The target is ribonuclease P protein subunit p14: MPAPSATYERVVYKNPSEHHYMKVCLEFQEHSTGLTAAQFKQLLVLALKDLFGEVGAALPLDVLTYEEKSLSAILRIGSSGLAKLWSSLTLLGSYKGKKCAFRVIQVSPFLLALSGNSRELVLD

The starting minibinder is: DEEEEEEVIEEIRFLKRLLRMVRRALKSGGVMKVRVRDARRLIRFLKYMLSIAMEELRRMIRRRRRNQ

Modelled complex:
């Protein structure tokens, strides 16, 4: 027979995803300025710092892949930091005086979902 | 338990503050027009996170009442 409902509920909520993965690209209003991987990471940290100060700048954030030609990346962040990261990228409007914006293409607790399957994390 | 409850309450306050910030940016989003769809997606996500946090708080309150 099934366990008491309180015990069953705790099993269901016991293992929240520890990380989230985010596929993003950066767009400049003017024809593109190239960014190295280090500069791209710097911009991510700047976006967090602009919105949340040093607390944001200190958030553990990994750039798992970066494609310089498309200015696109796959990011990993602890799930507790996802709201901060997403908000920071959405609200960023410039880098070194040049207007730019991030596009958040996909967000998922599973890295494999970022290979283009948007049905696994429907945000629309 | 009280410490855990306070953490959830602070998360709720934080999410509400973020929602206000994003909605304000969307209202003035003529500067960032390409991001209207992205801002709406973020609002939906934040509302989802808020609903989860509020449900967790309600669950904690119910659990506390049962233990009294």
């Amino acid at each position: 027979m099934p366990a008491p409902s309180a015990t069953y509920e705790r099993v269901v909520y016991k293992n929240p995803s520890e990380h989230h993965y985010m596929k993003v690209c950066l767009e400049f209003q003017e024809h593109s300025t190239g960014l190295t991987a280090a500069q791209f990471k710097q911009l991510l940290v700047l976006a967090l710092k602009d919105l949340f100060g040093e607390v944001g700048a200190a958030l553990p954030l990994d750039v798992l892949t970066y494609e310089e030609k498309s200015l696109s990346a796959i990011l990993r962040i602890g799930s507790s930091g996802l709201a901060k990261l997403w908000s920071s990228l959405t609200l960023l409007g410039s880098y070194k005086g040049k207007k730019c914006a991030f596009r958040v293409i996909q967000v998922s607790p599973f890295l494999l979902a970022l290979s283009g399957n948007s049905r696994e994390l429907v945000l629309d | 338990d009280e410490e855990e409850e306070e953490e959830v309450i602070e998360e709720i306050r934080f999410l509400k503050r973020l929602l206000r910030m994003v909605r304000r940016a969307l209202k003035s989003g003529g500067v960032m027009k390409v991001r209207v769809r992205d801002a709406r997606r973020l609002i939906r996500f934040l509302k989802y996170m808020l609903s989860i946090a509020m449900e967790e708080l309600r669950r904690m309150i119910r659990r506390r009442r049962r233990n009294q």

The site on the target combines a helical surface, including Phe52, Ala83, Trp86, Ser87 and Thr90, with a strand running through Ala101 to Val104. The binder's first helix meets it with Phe14, Leu18 and Met21. Its second helix sets Leu42 and Phe45 against the target's Trp86, and Arg35, Arg37 and Arg41 near the strand.

All structures and outcomes here are a model's predictions, plausible but untested by experiment.

## Step 1: Position 34

Q: Does leucine in place of the binder's Val34 strengthen or weaken the complex?

A: It is predicted to do neither. Neither side chain makes lasting contact with the target from this spot in the second helix, so the extra carbon probably has little to act on. The starting design remains the running best.

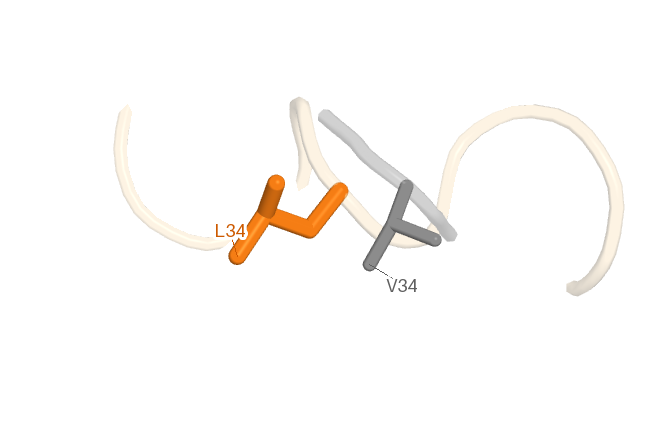
Leucine (orange) in place of Val34 (gray), with no target residue near enough to appear in blue. Throughout, dashed lines are the polar contacts of just the one model drawn; the discussion ignores those that don't recur across predictions.

## Step 2: Positions 35 and 42

Q: Is the interaction likely to be reinforced by glutamate in place of Arg35 and lysine in place of Leu42?

A: No, it is likely to be badly undermined. In the running best, Arg35 rests on the target's Ala101, and Leu42 on its Trp86, Ser87 and Thr90. The edited binder cannot be placed reliably. Burying lysine's charge is a plausible cause, but the charge reversal at 35 may contribute. Both edits are dropped.

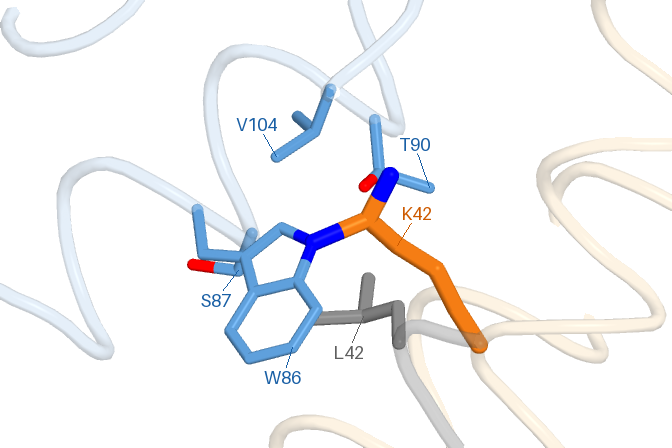
Lysine in place of Leu42, with target residues Trp86, Ser87, Thr90 and Val104.

## Step 3: Position 42

Q: Is binding lower or higher with isoleucine in place of Leu42?

A: Much lower, the model predicts. Isoleucine still meets the target's Trp86 and Thr90 but loses Ser87. It matches leucine in size and greasiness while branching closer to the backbone, which suggests that shape matters here. Leucine stays.

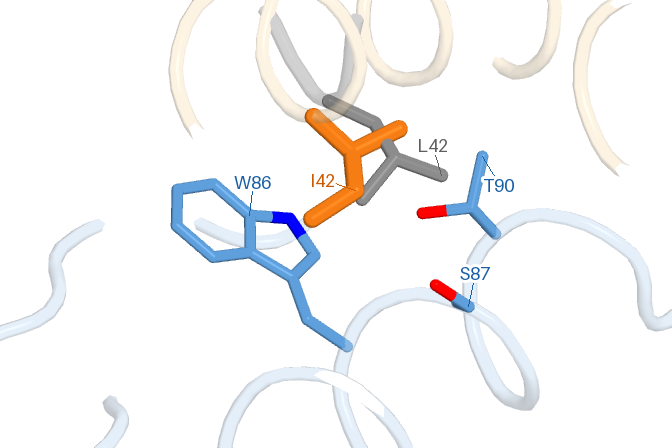
Isoleucine in place of Leu42, beside the target's Trp86, Ser87 and Thr90.

## Step 4: Positions 45 and 63

Q: How do lysine in place of Phe45 and leucine in place of Arg63 rate for binding?

A: Harmful, most likely. The phenylalanine ring covers the target's Leu82, Ala83 and Trp86, whereas lysine keeps only Trp86. Position 63, far along the second helix, has no stable contact before or after, so lost hydrophobic packing at 45 is the likelier cause. Neither edit is kept.

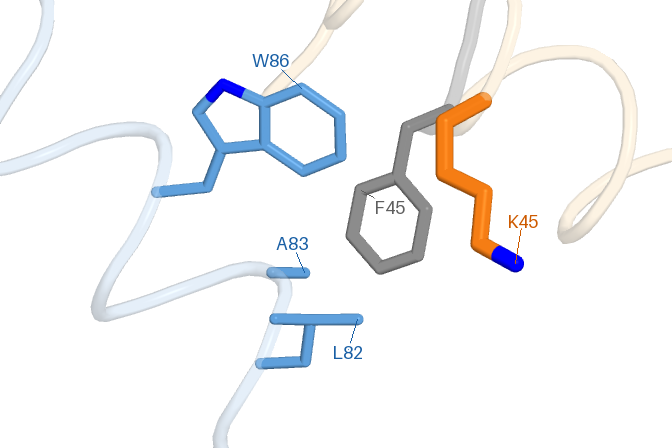
Lysine in place of Phe45, with the target's Leu82, Ala83 and Trp86.

## Step 5: Positions 35 and 41

Q: Would glutamine in place of Arg35 and lysine in place of Arg41 make a stronger or a weaker candidate?

A: Stronger, by prediction. Gln35 keeps the contact with the target's Ala101 and adds hydrogen bonds to its backbone at Thr90 and Phe102, a job that suits an amide able to both donate and accept. Lys41 gives up arginine's hydrogen bonds to the target backbone at Val104 and Ile105, and only grazes Trp86.

The binder also shifts, giving the target's Arg103 a salt bridge with binder Asp38 and a hydrogen bond with the backbone of binder Val34. The credit cannot be divided between the edits, and both enter the running best.

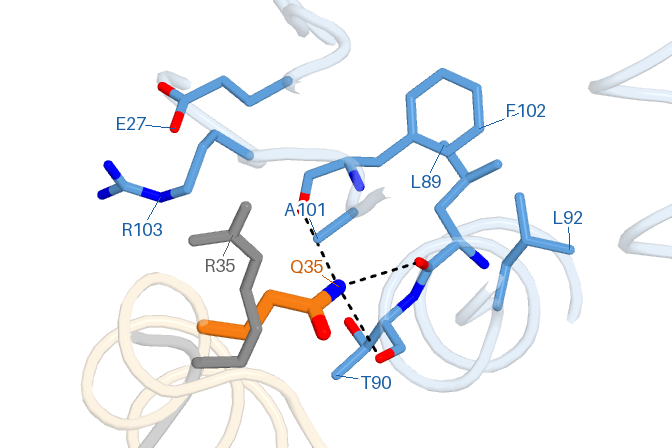
Glutamine in place of Arg35, among target residues including Thr90, Ala101, Phe102 and Arg103.

## Step 6: Positions 18 and 32

Q: Do phenylalanine in place of Leu18 and serine in place of Met32 strengthen or weaken the complex?

A: They are predicted to weaken it greatly. Leu18 lies against the target's Phe52 and Ala83, while Met32, in the binder's loop, lies against the target's Gln29, Cys100 and Ala101. After the edits, no convincing bound arrangement emerges. The ring may crowd one patch, or little serine may leave the other uncovered. Both are discarded.

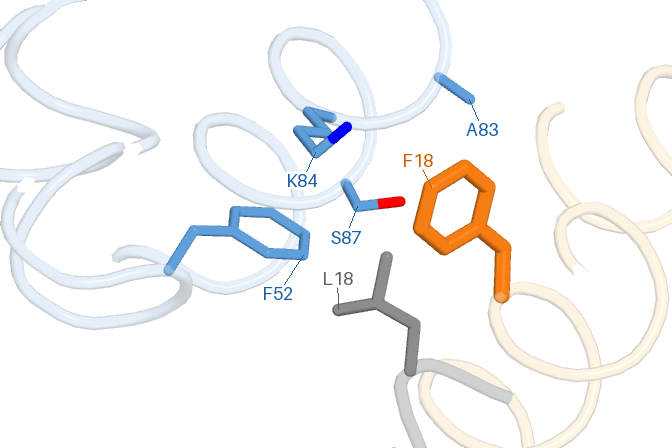
Phenylalanine in place of Leu18, with the target's Phe52, Ala83, Lys84 and Ser87.

## Step 7: Positions 14 and 34

Q: Is the interaction likely to be reinforced by histidine in place of Phe14 and isoleucine in place of Val34?

A: No, a large loss is expected. Phe14 sits against the target's Phe52 and Lys84, but the smaller, more polar histidine only brushes Lys84. Ile34 still touches the target's Arg103, without valine's backbone hydrogen bond. As the binder moves, its Asp38 loses the salt bridge and its Gln35 trades target Phe102 for Leu92. Lost aromatic packing may be responsible, though the edits are not separated. Neither is kept.

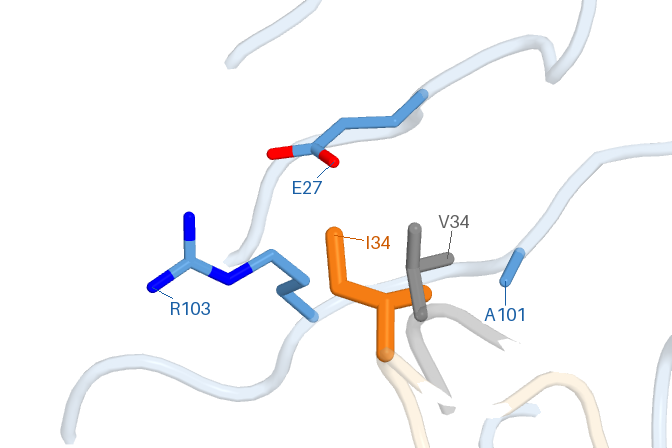
Isoleucine in place of Val34, near the target's Glu27, Ala101 and Arg103.

## Step 8: Position 42

Q: Is binding lower or higher with tyrosine in place of Leu42?

A: Far lower, in the model. Leucine's fit against the target's Trp86, Ser87 and Thr90 gives way to an uncertain placement of the whole binder. Perhaps this patch cannot house a ring tipped with a hydroxyl, which needs both room and a hydrogen-bond partner. Leucine stays.

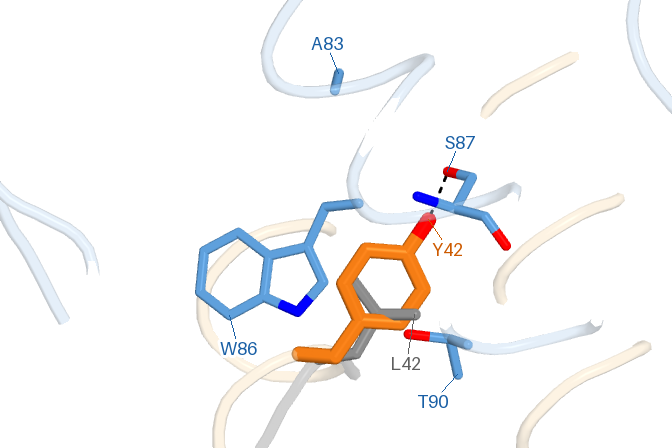
Tyrosine in place of Leu42, with the target's Ala83, Trp86, Ser87 and Thr90.

## Step 9: Positions 22 and 46

Q: How do arginine in place of Val22 and glycine in place of Leu46 rate for binding?

A: Very harmful, most likely. Val22 only skims the target's Leu91, and Leu46 its Ala83 and Ser87, yet the variant has no dependable bound position. Such light contacts hardly explain the loss. Glycine may loosen the second helix, or arginine on the first may push bulk and charge into a tight space. Both are dropped.

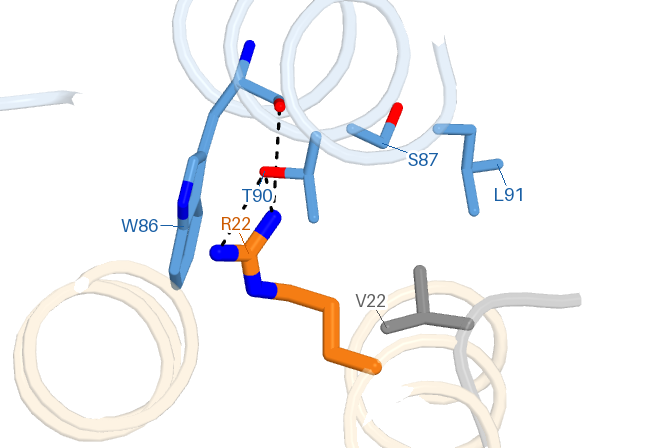
Arginine in place of Val22, with the target's Trp86, Ser87, Thr90 and Leu91.

## Step 10: Position 35

Q: Would isoleucine in place of Gln35 make a stronger or a weaker candidate?

A: Weaker, the prediction suggests. The binder shifts, and isoleucine keeps the contact with the target's Ala101, but its hydrocarbon side chain cannot hydrogen-bond to the backbone of Thr90 or Phe102. A polar group appears useful here, and glutamine stays.

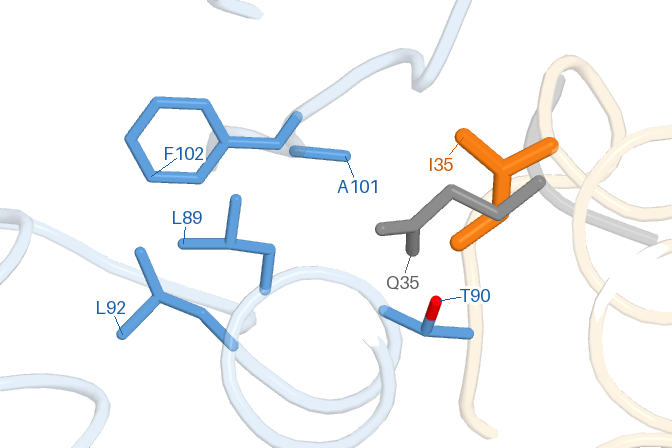
Isoleucine in place of Gln35, among target residues including Thr90, Leu92, Ala101 and Phe102.

## Step 11: Position 45

Q: Does leucine in place of Phe45 strengthen or weaken the complex?

A: It weakens the modelled complex. Leucine reaches the target's Leu82 and Trp86 but misses Ala83. The binder resettles, bringing its Lys41 onto Trp86 and its Met49 onto Ala83, yet these contacts apparently cannot replace a broad, flat ring. Phenylalanine stays.

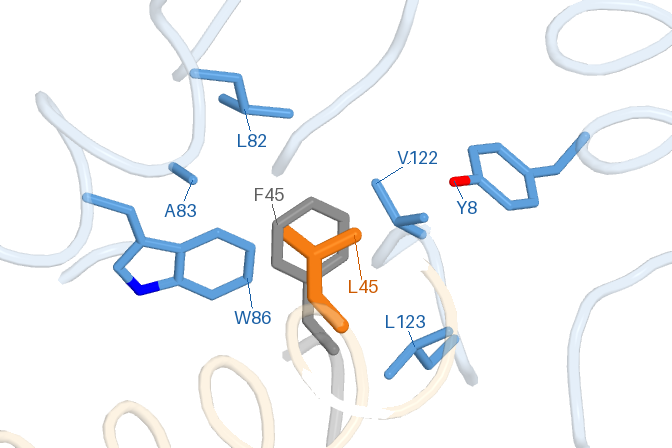
Leucine in place of Phe45, with target residues including Leu82, Ala83 and Trp86.

## Step 12: Position 42

Q: Is the interaction likely to be reinforced by phenylalanine in place of Leu42?

A: No, it is likely left as is. The ring keeps the target's Trp86 and Ser87 and exchanges Thr90 for Ala83. In the shifted binder, Phe45 loses Ala83 while Ile52 gains the target's Tyr13, so gains and losses may cancel. That a ring is tolerated points to the hydroxyl as tyrosine's problem. The running best keeps leucine.

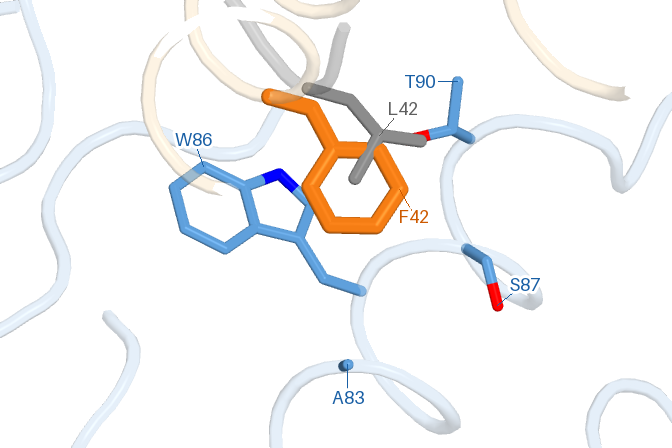
Phenylalanine in place of Leu42, beside the target's Ala83, Trp86, Ser87 and Thr90.

## Step 13: Position 42

Q: Is binding lower or higher with methionine in place of Leu42?

A: Computed binding is much lower. Methionine touches the target's Trp86, Ser87 and Thr90 just as leucine does, although the binder moves and its Val34 loses the backbone hydrogen bond to the target's Arg103. The contacts alone do not explain so large a drop; a flexible, unbranched chain may fill the space less snugly. The edit is dropped.

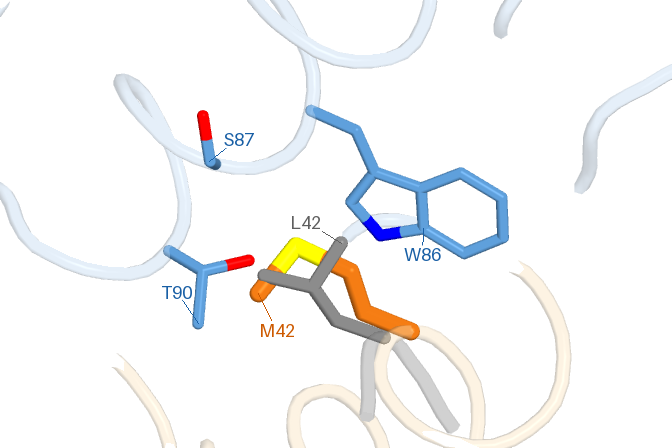
Methionine in place of Leu42, with the target's Trp86, Ser87 and Thr90.

## Step 14: Position 38

Q: How does glutamate in place of Asp38 rate for binding?

A: Beneficial, most likely. Like aspartate, glutamate leans on the target's Arg103 and hydrogen-bonds to the backbone of Val104, though the salt bridge disappears. The binder shifts and forms new hydrogen bonds: its Gly30 backbone to target Lys99, its Gln35 to the backbone of target Leu92, and its Lys41 to that of Val104.

In exchange, binder Met32 leaves Ala101, and binder Val34 and Gln35 lose their hydrogen bonds to Arg103 and Thr90, respectively. The longer side chain may allow better seating overall. Glu38 joins the running best.

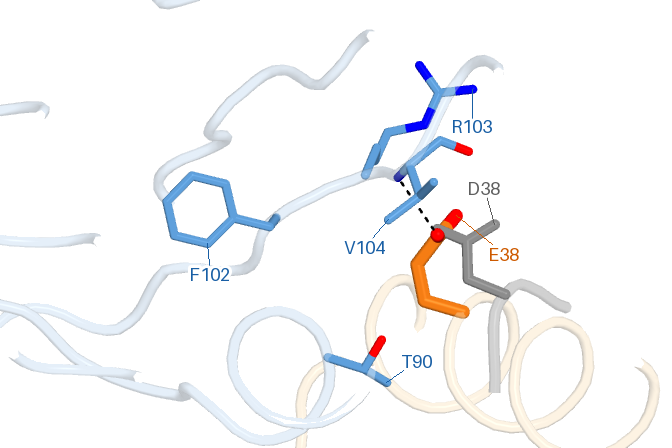
Glutamate in place of Asp38, with the target's Thr90, Phe102, Arg103 and Val104.

## Step 15: Positions 35 and 37

Q: Would histidine in place of Gln35 and aspartate in place of Arg37 make a stronger or a weaker candidate?

A: Neither; it seems equivalent in the model. Histidine stays on the target's Ala101 but loses the hydrogen bond to Leu92. Asp37 finds no lasting partner, though the edit removes a positive charge from beside the target's Arg103. Relieved repulsion may offset the lost bond, or both may matter little. Neither edit is carried forward.

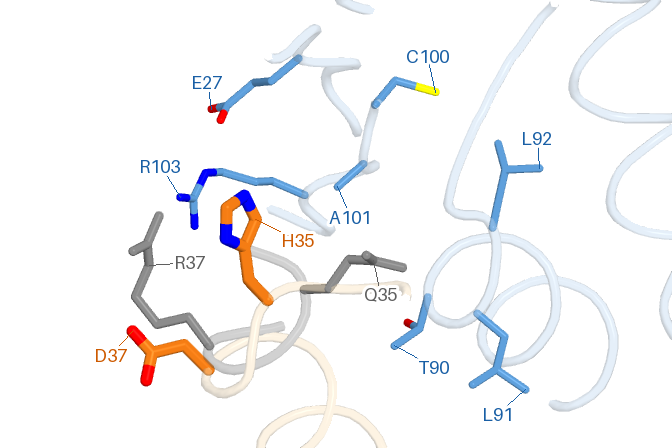
Histidine in place of Gln35 and aspartate in place of Arg37, with target residues including Leu92, Ala101 and Arg103.

## Step 16: Positions 11 and 59

Q: Do leucine in place of Glu11 and lysine in place of Arg59 strengthen or weaken the complex?

A: They are expected to do neither. Position 11, in the first helix, swaps a salt bridge with the target's Lys14 for packing against its Tyr8, possibly an even trade. Position 59 has no regular contact either way. The running best is unchanged.

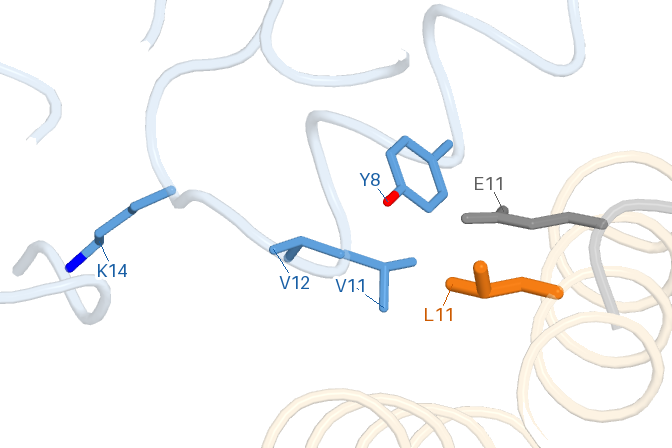
Leucine in place of Glu11, near the target's Tyr8, Val11, Val12 and Lys14.

## What this target wants

The best design overall carries Gln35, Glu38 and Lys41, and is predicted to bind far better than the start, with a confidently modelled interface: DEEEEEEVIEEIRFLKRLLRMVRRALKSGGVMKVQVREARKLIRFLKYMLSIAMEELRRMIRRRRRNQ

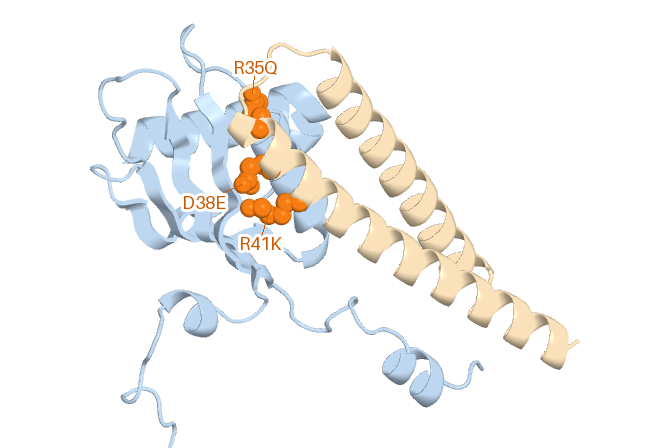
The final complex, with the target in pale blue, the binder in pale orange and the side chains changed from the start as orange spheres.

The predictions favor a closely fitted hydrophobic center against the target's Trp86. At binder position 45, phenylalanine does better than leucine. At 42, leucine or phenylalanine serves, while isoleucine, methionine and tyrosine fare far worse. The binder's Phe14, Leu18, Val22, Met32 and Leu46 also look worth keeping, though each is tested only alongside another edit.

Along the target's strand and neighboring loop, the predictions favor polar side chains that reach its backbone: glutamine at binder position 35 and glutamate at 38, accompanied by lysine at 41. They argue against isoleucine at 35 and, on the evidence of paired edits, against putting charge at 22, 42 or 45, or glycine at 46.